Interviewer: What chemical problem does this site pose?

Designer: The target, a DUF4237 domain-containing protein from Flavobacteriales, presents helices and loops where methionines and aromatic rings lie among charged side chains. A binder must cover the greasy parts without stranding the charges. All structures and outcomes here are computed predictions and may not reflect real binding.

Interviewer: The target sequence is MNFFRKIFGQNKQKKKSENPIPRPKNWNKTISDLMQEMKEGKRHEVGQPEIDWAREYERDLIPENYRYPKEGDLYESKFDQEIEFLTAWSAPFTGGGNGTLLKGEQIWINSGPLEEKPIGSYALPVKYTELEKRMVSESDRNKPNYGNFYFHFDTKTLNENFNLIKTGFKKEPWK

The starting minibinder is MEEEELKEELEELKILEKEADKRHDDAVEKAKKTTDPEDYIYYNDEVMHYHDVQIVVRAAISYVEREIENVEE

Computed backbone of the complex, before any changes:
């Protein structure tokens, strides 16, 4: 099962990019409950309306002229940039670390997003083995539950920090 | 008055973000280290919860910052 799709898959919605979407009716209670959680250590569930609002608000901030990532998009980094990489240890979605993606290094969208207008997408480096060796410690790579080496980039980041080189790119993943 | 209320809310949201980030990262580290399946399920559930908190709080910070900019202009 693709754990990361479960976390980031959301409903598609139309929105205006220039005006913020008003917060849900329960906002003050949600904030109060979260503050109480931090003080008392008791977990309070975040409501689905608040989560839906937050996701829609993030999409509303994406300029209308930006390209949404699609499977097979090949991107090239415009400059050296600090990035977060991910590794798929057992179900935790958050395995990974930080590294530097150098100007001219390439990534590609290896699986289609579930949404028409995703706020972010997963990507693989084109030179998978080279970048994995550079960014991931030998110790972490040798753990029994080590999965894959990959990235998640926001749609805004893909438009602002990368050049789209080609569409329909295909490669053997993880190689 | 309205601006002061927005600034107070922003401070509160930044406290929430900092705490959510800390708890999220702590749960991630514990999930990575444990070999007990029950502990793993527990910590993974905590990661998912604090991720939801992060999503909501970060969007709210951006919203309130924009509201403050609008009032100041």
């Amino acid at each position: 099962m693709n754990f990361f799709r479960k976390i980031f898959g959301q409903n598609k919605q139309k929105k205006k990019s220039e005006n913020p979407i008003p917060r849900p009716k329960n906002w003050n209670k949600t904030i109060s409950d979260l503050m109480q959680e931090m003080k008392e250590g008791k977990r309070h569930e975040v409501g689905q309306p608040e989560i839906d609002w937050a996701r829609e608000y993030e999409r509303d901030l994406i300029p209308e002229n930006y390209r949404y990532p699609k499977e097979g998009d090949l991107y090239e980094s415009k400059f050296d940039q600090e990035i977060e990489f991910l590794t798929a240890w057992s179900a935790p979605f958050t395995g990974g670390g930080n590294g530097t993606l150098l100007k001219g290094e390439q990534i590609w969208i290896n699986s289609g997003p579930l949404e028409e207008k995703p706020i972010g997408s997963y990507a693989l480096p084109v030179k998978y083995t080279e970048l994995e060796k550079r960014m991931v410690s030998e110790s972490d790579r040798n753990k029994p539950n080590y999965g894959n080496f990959y990235f998640h980039f926001d749609t805004k980041t893909l438009n602002e920090n990368f050049n789209l080189i080609k569409t329909g790119f295909k490669k053997e993943p993880w190689k | 008055m309205e601006e002061e209320e927005l600034k107070e809310e922003l401070e509160e949201l930044k406290i929430l973000e900092k705490e959510a980030d800390k708890r999220h990262d702590d749960a991630v580290e514990k999930a990575k280290k444990t070999t007990d399946p029950e502990d793993y399920i527990y910590y993974n559930d905590e990661v998912m919860h604090y991720h939801d908190v992060q999503i909501v709080v970060r969007a709210a910070i951006s919203y309130v910052e924009r509201e403050i900019e609008n009032v100041e202009e």

Each variant edits the parent, the best binder so far. What happens with L13->H and L16->D?

Designer: They are predicted to weaken binding sharply. Both leucines, on the binder's first helix, touch target I31, and L16 also covers L34, M35 and M38. The variant has no reliable placement, plausibly because polar groups suit this greasy patch poorly.

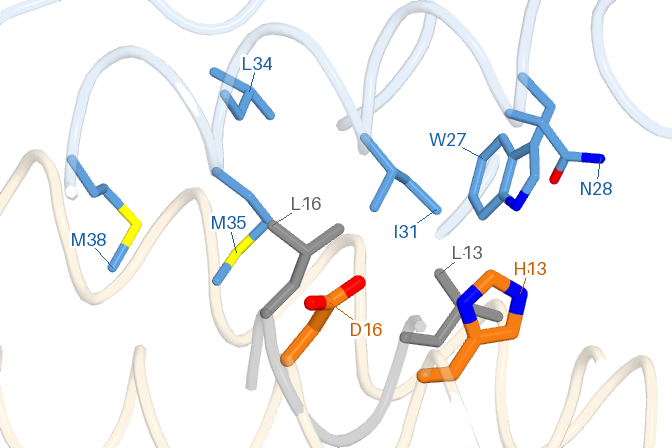
L16->D and L13->H near target I31, L34, M35 and M38, with old side chains gray, new ones orange and target residues blue. Only one of the repeated predictions is pictured each time, with dashes for its possible hydrogen bonds; the text follows the consensus of the predictions, so the two can differ.

Interviewer: And L16->K with Y63->L?

Designer: That is a poorer predicted binder. Lysine keeps only target I31 and M35. On the second helix, leucine retains target W53 and Y57 and gains W27, but loses P20 and R23. The binder also shifts, breaking its hydrogen bonds to target E37.

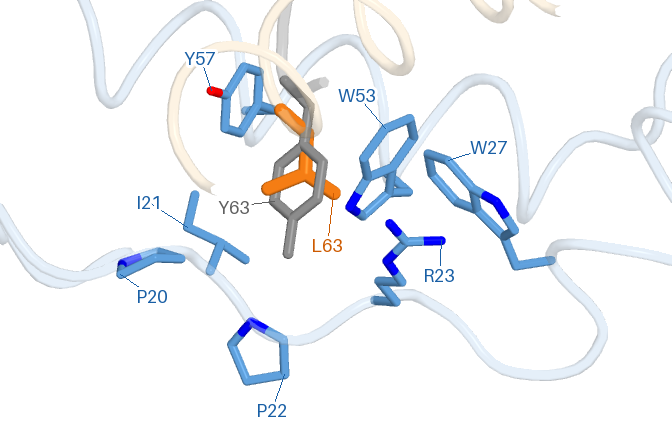
Y63->L near target P20, R23, W27, W53 and Y57.

Interviewer: What about E12->Q and H51->F?

Designer: Predicted binding is essentially unchanged. Position 12 grazes target I31 and M35 either way, and position 51 gives up only a faint contact with target R55.

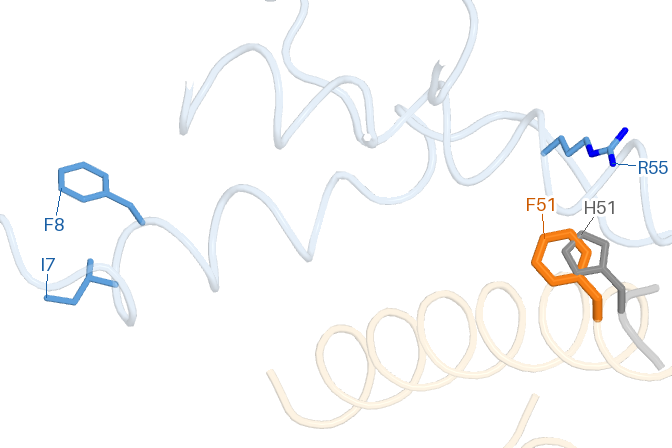
H51->F with target I7, F8 and R55.

Interviewer: How do Y40->R and D45->E fare?

Designer: They come out level in the prediction. Position 40 trades its contacts with target A91 for N145, and position 45 loses its salt bridge to target R43, suggesting that bridge is dispensable.

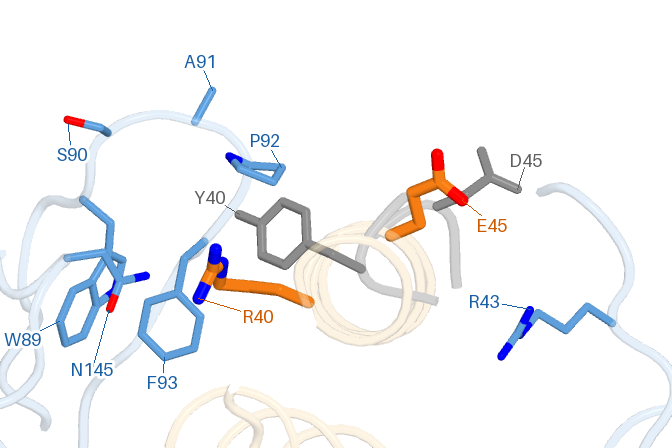
Y40->R and D45->E with target R43, A91 and N145.

Interviewer: Take L16->F, Y40->M and Y63->N.

Designer: The modelled interface deteriorates badly, with no dependable arrangement left. Asparagine may be too small to replace tyrosine against target W53 and Y57, and phenylalanine may crowd the leucine's patch, but the three edits cannot be separated.

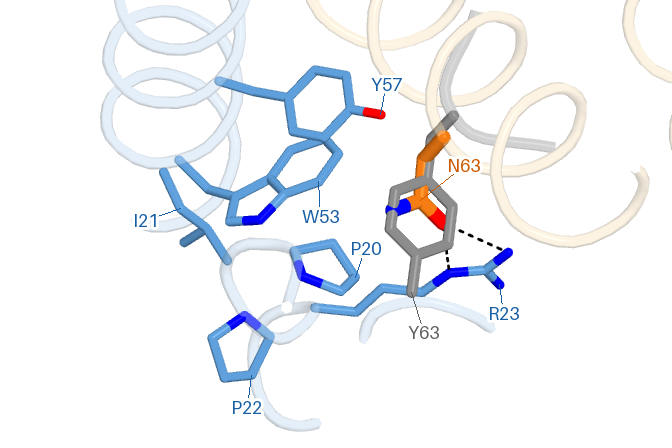
Y63->N near target P20, R23, W53 and Y57.

Interviewer: What do E9->F and N44->I do?

Designer: They are predicted to diminish binding greatly, and the binder's position becomes uncertain. E9 pairs with target R23 and hydrogen-bonds to W27, neither of which phenylalanine can reproduce. N44 only skims target A91 and P92, so I suspect position 9.

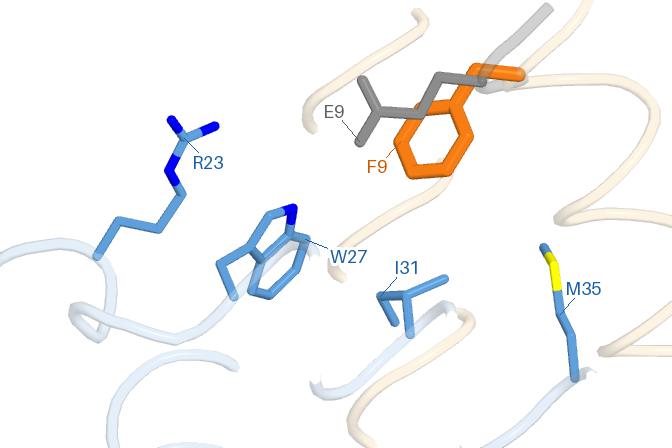
E9->F near target R23 and W27.

Interviewer: And E19->G with A60->M?

Designer: The modelled interface improves, and this becomes the parent. Alanine reaches target W27 and W53, while the longer, flexible methionine adds T30 and I31. Glycine gives up most contact with target M38. Better filling at position 60 is the likely reason, though neither edit appears alone.

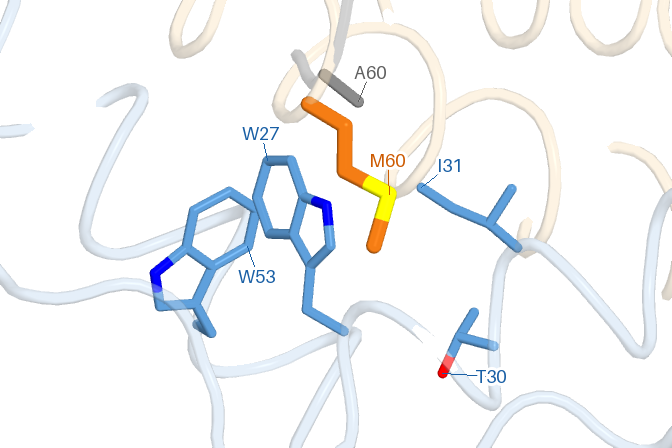
A60->M among target W27, T30, I31 and W53.

Interviewer: What about E9->Q and R23->E?

Designer: Predicted binding holds steady. Glutamine replaces the salt bridge to target R23 with a hydrogen bond and keeps the one to W27, so hydrogen bonding may matter more than charge here. The binder's own position 23 lets go of target M38 without evident cost.

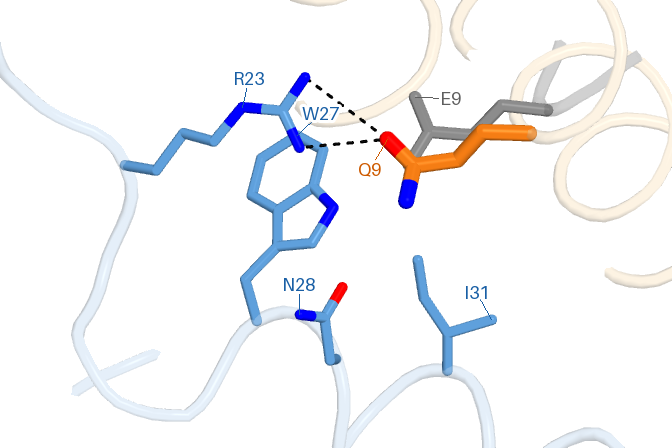
E9->Q near target R23, W27 and I31.

Interviewer: How about D45->W and V64->F?

Designer: This is a much poorer predicted binder. Tryptophan loses the bridge to target R43, although that loss was tolerated earlier. Phenylalanine touches target W27 as valine does, but binder E9 loses its hold on target R23 and W27. The larger ring may disturb that corner.

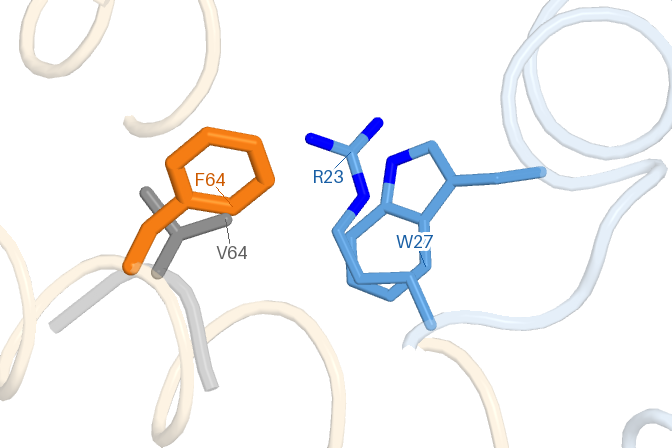
V64->F near target R23 and W27.

Interviewer: And L6->A with E67->V?

Designer: The prediction shows no real difference. A light touch from L6 and a salt bridge from E67, both to target R23, disappear, so neither seems essential.

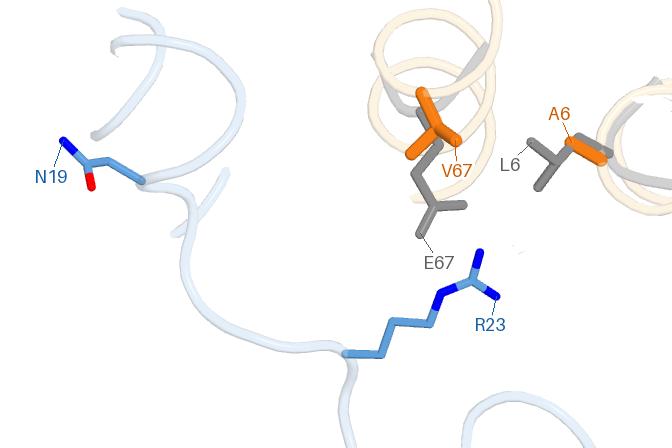
E67->V and L6->A near target N19 and R23.

Interviewer: What happens with E12->A, Y40->F and N70->R?

Designer: They are predicted to strengthen binding, and all three carry into the new parent. Phenylalanine settles against target A91 and T94, which tyrosine by now only brushes. Alanine removes a charge beside target M35, and arginine stays loosely near target S17 and E18. Snugger nonpolar contact could explain the gain, but no edit earns individual credit.

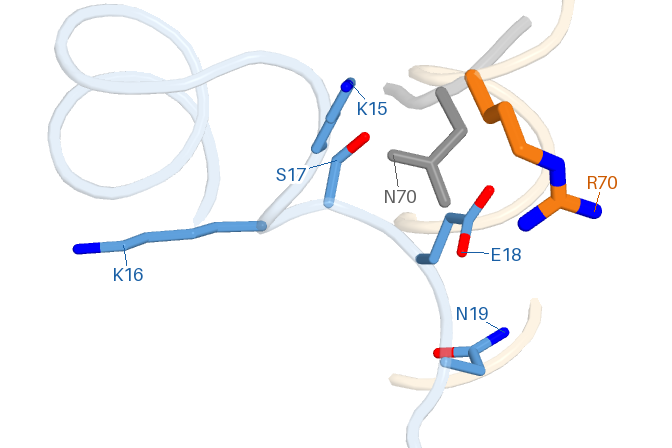
N70->R near target S17, E18 and N19.

Interviewer: Consider A31->Q, D52->S and A59->I.

Designer: The variant comes out far behind in the prediction. Isoleucine adds target Y57 to alanine's contacts with W53 and A54, but glutamine leaves target T94 and serine leaves I51. Other contacts along the target's A91 to T94 loop vanish too, perhaps because larger side chains disturb the fit.

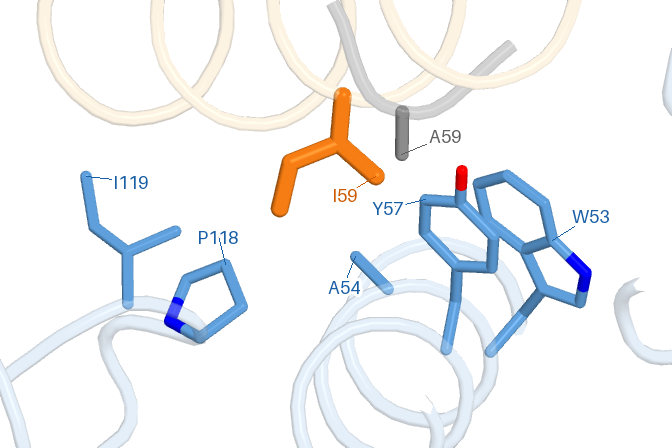
A59->I near target W53, A54 and Y57.

Interviewer: What of E9->D, L16->A and Y63->R?

Designer: Predicted binding weakens greatly. Aspartate preserves the polar links to target R23 and W27, but alanine hardly reaches the L34 patch. Arginine still touches target W53 and Y57, yet puts positive charge beside target R23. Lost packing and repulsion may both contribute.

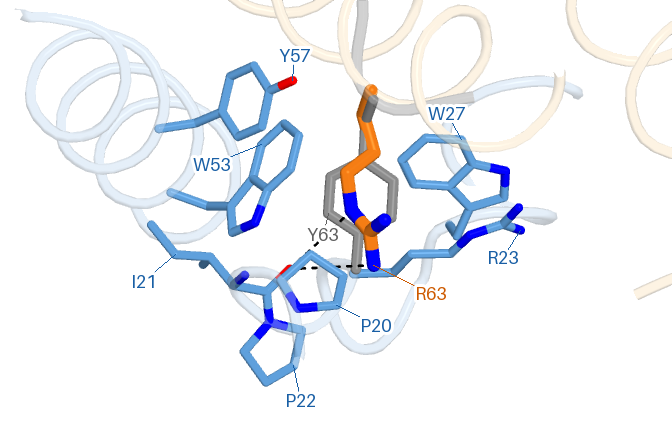
Y63->R near target R23, W27, W53 and Y57.

Interviewer: And L16->P with A20->R?

Designer: The modelled interface deteriorates. Proline keeps target L34 and M35 but loses I31, and it tends to distort helices. Position 20 only grazes target M38 before and after.

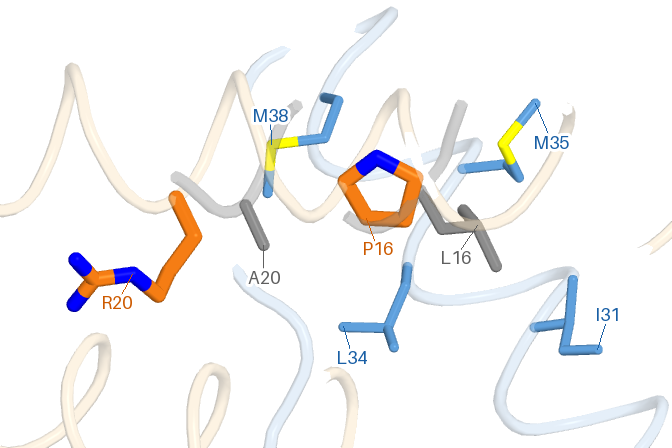
L16->P and A20->R near target I31, L34, M35 and M38.

Interviewer: How do V47->S and E69->N fare?

Designer: They are predicted to diminish binding. Serine abandons valine's contact with target F93, and other binder contacts on that loop fall away. Position 69 loses only a faint touch on target S17, making valine the likelier loss.

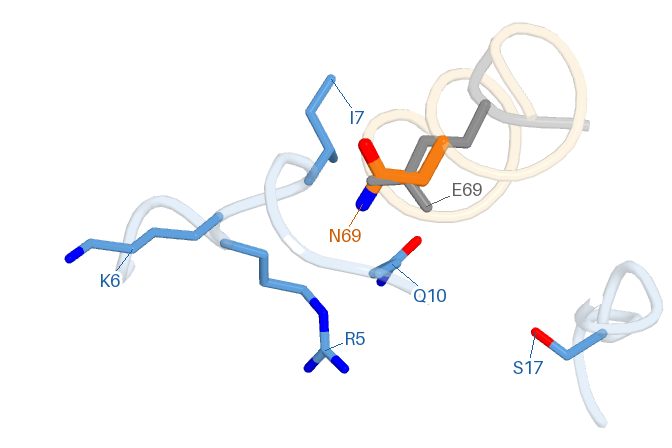
E69->N with target Q10 and S17.

Interviewer: Which design is best overall?

Designer: The one carrying E12->A, E19->G, Y40->F, A60->M and N70->R. It is a far better predicted binder than the start, with a confidently modelled interface.

Its sequence is MEEEELKEELEALKILEKGADKRHDDAVEKAKKTTDPEDFIYYNDEVMHYHDVQIVVRAMISYVEREIERVEE

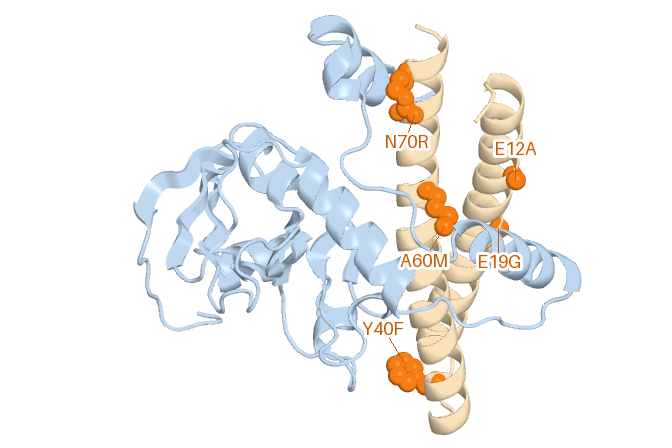
The final complex, with the target pale blue, the binder pale orange and changed side chains as orange spheres.

Interviewer: So what does this target want from a binder?

Designer: The predictions favor leucines at 13 and 16 on the target's I31 patch, methionine at 60 between target W27 and W53, and tyrosine at 63 against target W53 and Y57. They favor glutamate or glutamine at 9 to hydrogen-bond with target R23 and W27, and nonpolar F40 and V47 along the target's A91 to T94 loop. Salt bridges from 45 and 67 appear optional. Variants that replace L16 or Y63, or add bulk at 31, 59 or 64, all come out behind, so those edits look best avoided, though each comes with others that may share the blame.